The binder covered a patch of a Bacillota recombinase where a polar, partly charged helix lay beside a loop presenting methionine and tryptophan, with the target's C-terminal stretch along one edge. All structures, and all judgments of whether a swap helped binding, were computed rather than measured.

Target sequence: MDFSYDEYEKQCEKICAVNYQLLDLFEEDLRDLSPKTVRQHVSNVDFYINDYLLYEDALSFEAGIEKIDDFLGNFFIRKCMWSTPGNIKSTAASIKKFYKCMLDHGKIQRASYNYLCSEIKERMPKWQADCEQYNDIDADNPFDYF

Starting minibinder, 92 residues: MFEDLEVPEMTKAEQLAALGEFFESFGFDPPPELAYRLAQRMSEEDARLNVELMGRRIRKLNPDSDNPVSEEEIRERLRALLQALLSIKRQR

The first step changed lysine 60 to arginine in the binder's third helix, and binding was expected to rise sharply. Arginine kept the salt bridges to target Asp46 and Asp51 and added packing against Ser43, perhaps because its broad, flat tip covered more of the helix. This became the current lead.

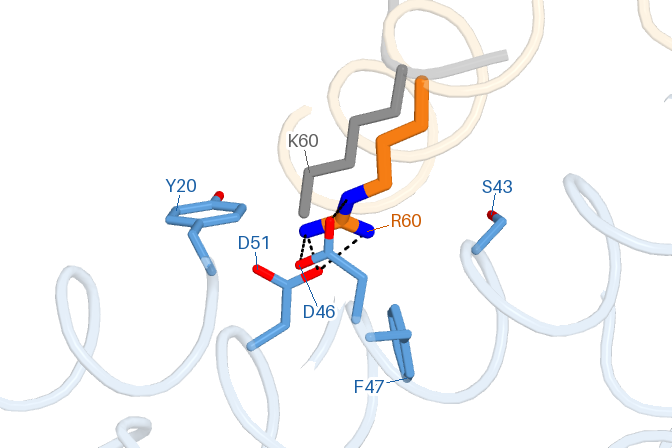
Lysine 60 (gray) to arginine (orange), with target residues including Ser43, Asp46 and Asp51 in blue. In every panel, a dashed line is a polar contact in that particular model; the discussion ignores those that don't recur across predictions.

For the arginine 41 to leucine variant, in the second helix, predicted binding strength shrank. Arginine had rested against target Asn141 and Phe143, while leucine met Pro142 and Phe143. That small shift did not explain the loss, and the swap was dropped.

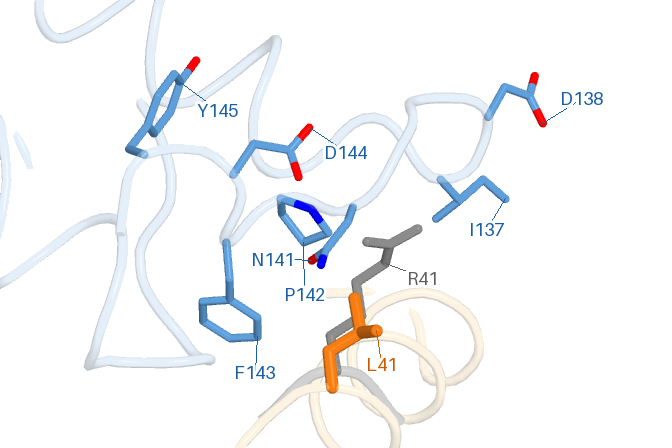
Arginine 41 to leucine, near target Asn141, Pro142 and Phe143.

Swapped into the current lead together, arginine 41 to isoleucine and methionine 54 to isoleucine impaired modelled binding. Ile41 found no stable partner. Ile54, in the third helix, still touched target Met81 and Trp82, but binder Phe28 and Asp29 lost Trp82 and Thr84 respectively. Neither swap could be blamed alone, and neither was kept.

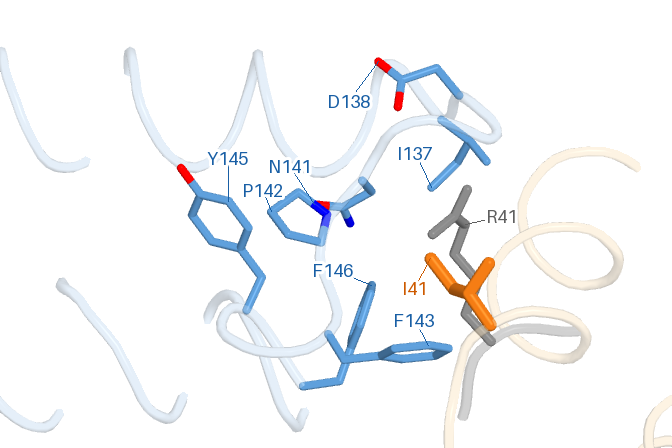
Arginine 41 to isoleucine, near target Asn141 and Phe143.

With arginine 41 to methionine and aspartate 64 to glutamate, the complex was predicted to form about as readily. Both positions lost their contacts, including a salt bridge from Asp64 to target Arg39. Binder Asp66 took up that bridge and Pro63 the packing, possibly compensating. The lead stood.

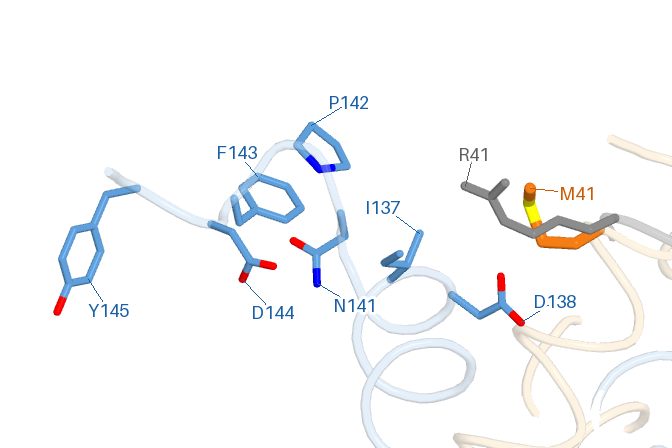
Arginine 41 to methionine, near target Asn141 and Phe143.

Relative to the current lead, methionine 54 to valine weakened the computed association and was set aside. Methionine had touched both target Met81 and Trp82, whereas valine met only Trp82, suggesting that it was too short to span the pair.

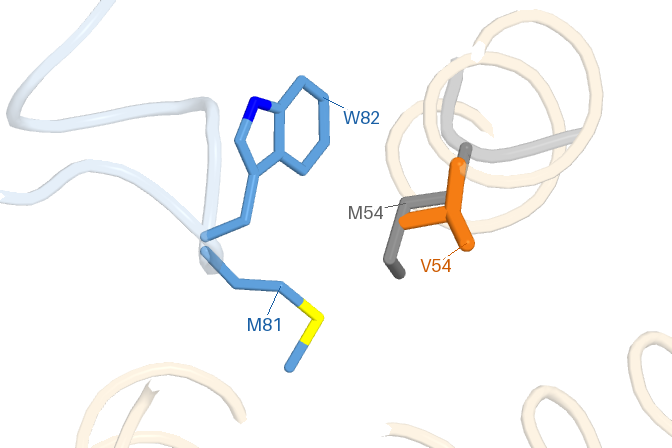
Methionine 54 to valine, beside target Met81 and Trp82.

Aspartate 29 to lysine, in a binder loop, registered a fall in predicted affinity and was discarded. Its contact with target Thr84 vanished, as did hydrogen bonds from binder Asn50 to the Met81 backbone and from binder Arg57 to Asn44. New contacts from binder Arg41 and Leu53 apparently did not make up the difference.

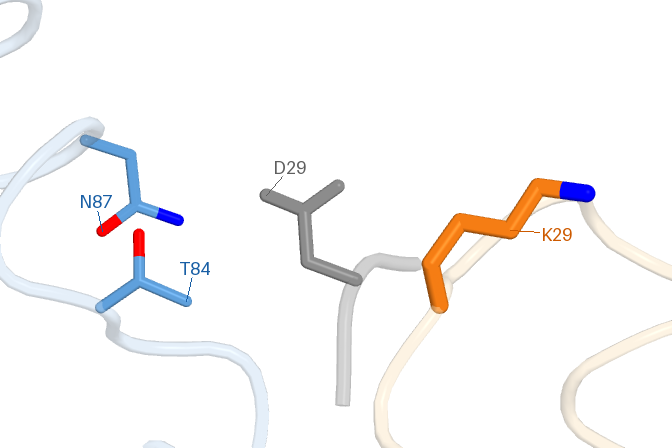
Aspartate 29 to lysine, near target Thr84 and Asn87.

For arginine 41 to tyrosine, binding was expected to hold, and the lead stayed. The ring only grazed target Pro142 and Phe143, so arginine's packing on Asn141 and Phe143 seemed dispensable. The contacts did not reveal why tyrosine was tolerated when leucine was not.

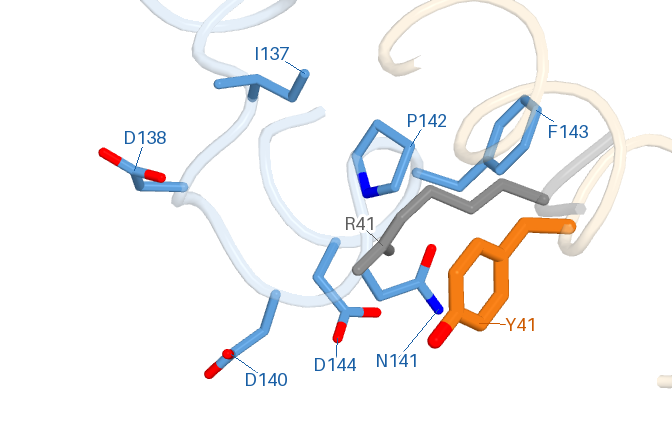
Arginine 41 to tyrosine, near target Pro142 and Phe143.

For the variant pairing arginine 37 to histidine with aspartate 64 to tyrosine, predicted binding strength grew. In the second helix, position 37 exchanged a hydrogen bond to the target's Ala139 backbone for packing on Ile137. Tyr64 lay against target Arg39, with a hydrogen bond replacing the salt bridge. Either ring may have offered a better fitting surface, and both were carried forward.

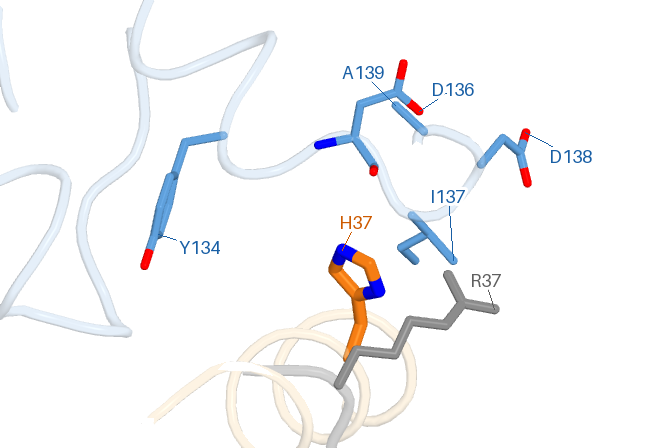
Arginine 37 to histidine, near target Ile137 and Ala139.

Introduced into this lead, leucine 34 to valine boosted modelled binding and was kept. The smaller side chain, also in the second helix, stayed against target Asn135 but gave up Ile137. It may have fitted more comfortably, though no new contact accounted for the gain.

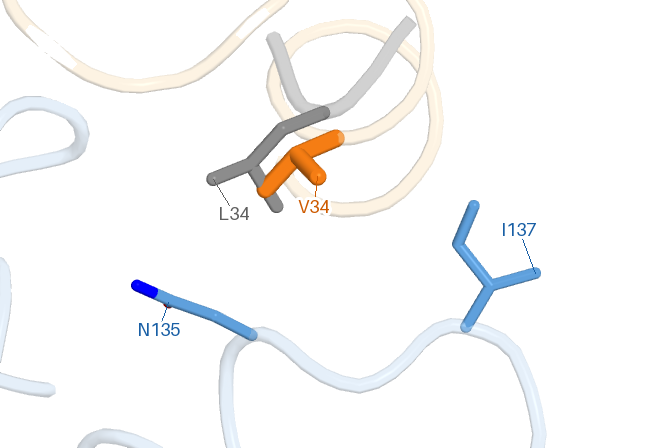
Leucine 34 to valine, beside target Asn135 and Ile137.

Upon changing tyrosine 64 to arginine, the complex was predicted to form less readily. The new residue still touched target Arg39 and hydrogen-bonded to it through the backbone, but placed like charges together. That plausibly outweighed a new salt bridge from binder Arg41 to target Asp140. Tyrosine stayed.

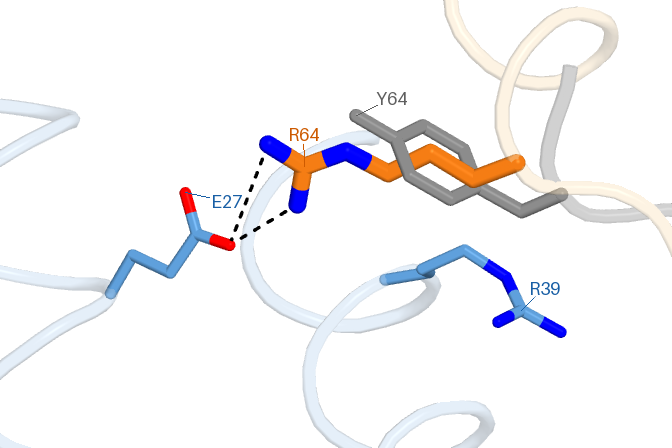
Tyrosine 64 to arginine, near target Glu27 and Arg39.

Compared with the current lead, proline 30 to valine left the computed association about the same and was not adopted. Both small nonpolar residues leaned on target Trp82 from the binder's loop. Neighboring Asp29 lost touch with target Thr84 at no evident cost.

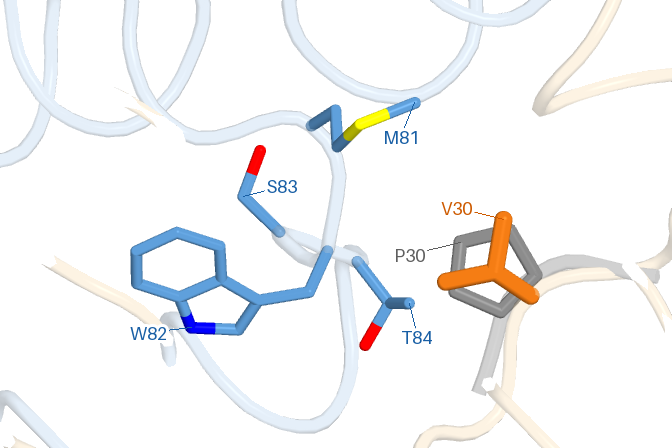
Proline 30 to valine, near target Trp82 and Thr84.

The step from methionine 54 to tryptophan lowered predicted affinity and was rejected. The ring retained target Trp82 but lost Met81. Binder Phe28 and Pro30 also came away from Trp82, and Arg57 lost its hydrogen bond to target Asn44, suggesting that the bulk disturbed the surrounding fit.

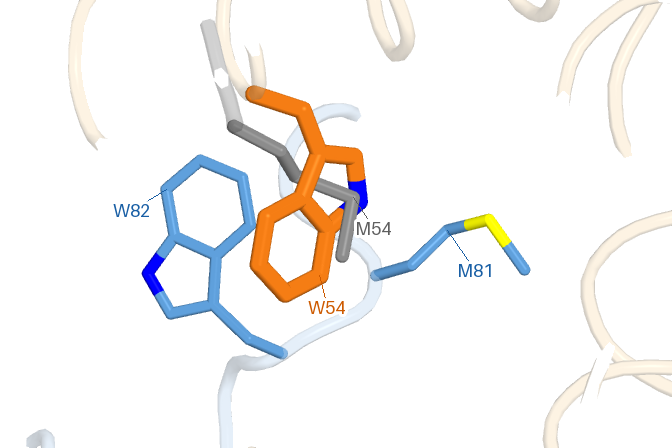
Methionine 54 to tryptophan, beside target Met81 and Trp82.

For proline 30 to isoleucine with arginine 57 to glutamine, binding was expected to rise. Ile30 reached target Thr84 as well as Trp82. In the third helix, Gln57 hydrogen-bonded to target Ser43 instead of Asn44 and rested on Phe47, while binder Arg60 and Leu61 gained contact with Ser43 and Gln40 respectively. Closer packing in either region could have helped, and the pair entered the lead together.

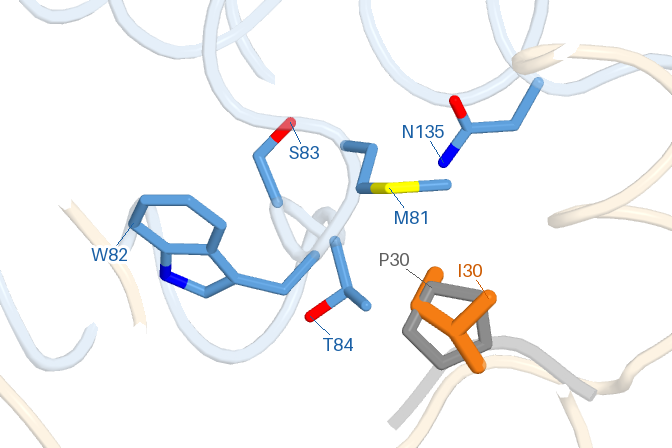
Proline 30 to isoleucine, near target Trp82 and Thr84.

For the variant combining leucine 49 to valine and asparagine 50 to valine, both in the third helix, predicted binding strength declined. Val49 still met target Tyr55, but Val50 could not reproduce asparagine's hydrogen bonds to the backbone of target Lys79 and Met81. Their loss was a likely cause, though not isolated. Both swaps were dropped.

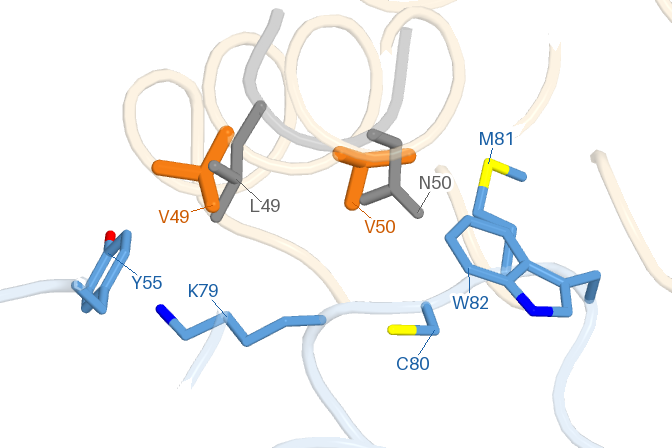
Leucine 49 and asparagine 50 to valine, near target Tyr55, Lys79 and Met81.

Placed in the current lead, aspartate 46 to asparagine and arginine 60 to phenylalanine did not appreciably alter modelled binding. Salt bridges to target Lys79, Asp46 and Asp51 disappeared. Phe60 instead lay against target Arg39, Val42 and Ser43, with a backbone hydrogen bond to Arg39, so new packing may have offset the lost charge pairs. The lead was unchanged.

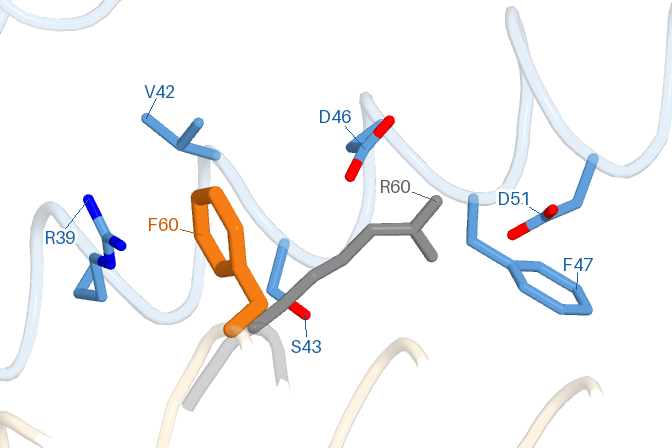
Arginine 60 to phenylalanine, near target Arg39, Val42, Ser43 and Asp46.

Upon swapping glutamine 57 to tyrosine, the complex was predicted to form less readily. The hydrogen bond to target Ser43 and the packing on Phe47 were lost, and the ring merely brushed Gln40, Asn44 and Trp82, perhaps too rigid to settle there. Glutamine stayed.

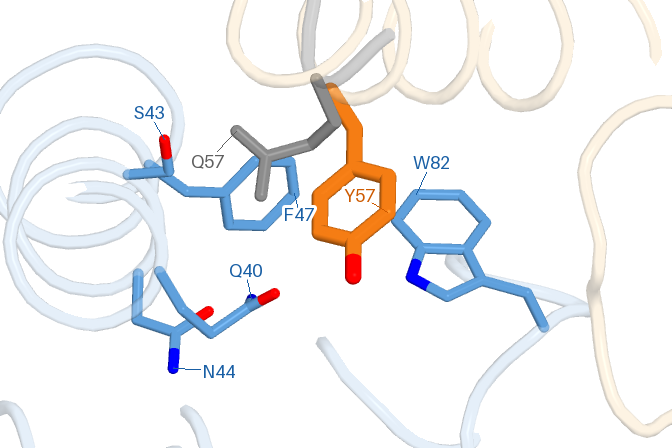
Glutamine 57 to tyrosine, near target Ser43, Asn44 and Phe47.

The best design overall carried Ile30, Val34, His37, Gln57, Arg60 and Tyr64, and its predicted binding was far better than the start's, with a confidently modelled interface.

Its sequence: MFEDLEVPEMTKAEQLAALGEFFESFGFDIPPEVAYHLAQRMSEEDARLNVELMGRQIRRLNPYSDNPVSEEEIRERLRALLQALLSIKRQR

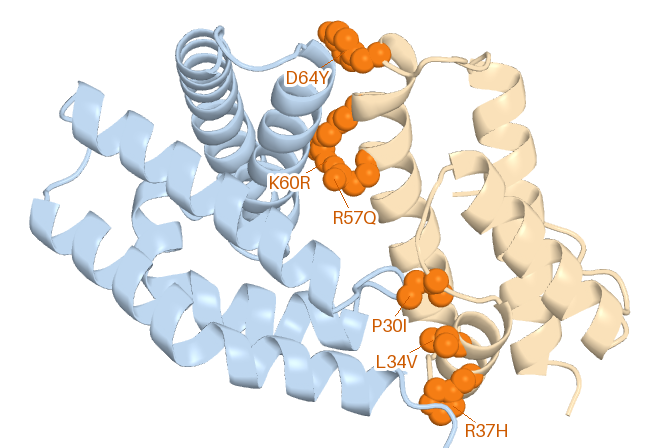
The final complex, with the target pale blue, the binder pale orange and side chains differing from the start as orange spheres.

The predictions favored a nonpolar cradle around target Met81 and Trp82, built from binder Phe23, Phe28, Ile30, Leu38, Met42, Leu53, Met54 and Leu85, with Asn50 bonding to the loop's backbone. Flexible methionine suited position 54 better than short valine or bulky tryptophan. Along the target's helix, they favored arginine over lysine at binder position 60, facing Asp46 and Asp51, although phenylalanine was tolerated alongside binder Asn46. Glutamine at 57 and tyrosine at 64 completed that face, each having arrived in a paired swap.

Toward the target's C-terminus, the preferred binder had a small valine at 34 and, also from a pair, histidine at 37, while no replacement improved on Arg41. The predictions argued against leucine at 41, lysine at 29, tyrosine at 57, a positive charge at 64 opposite target Arg39, and changes that sacrificed the hydrogen bonds of binder Asn50.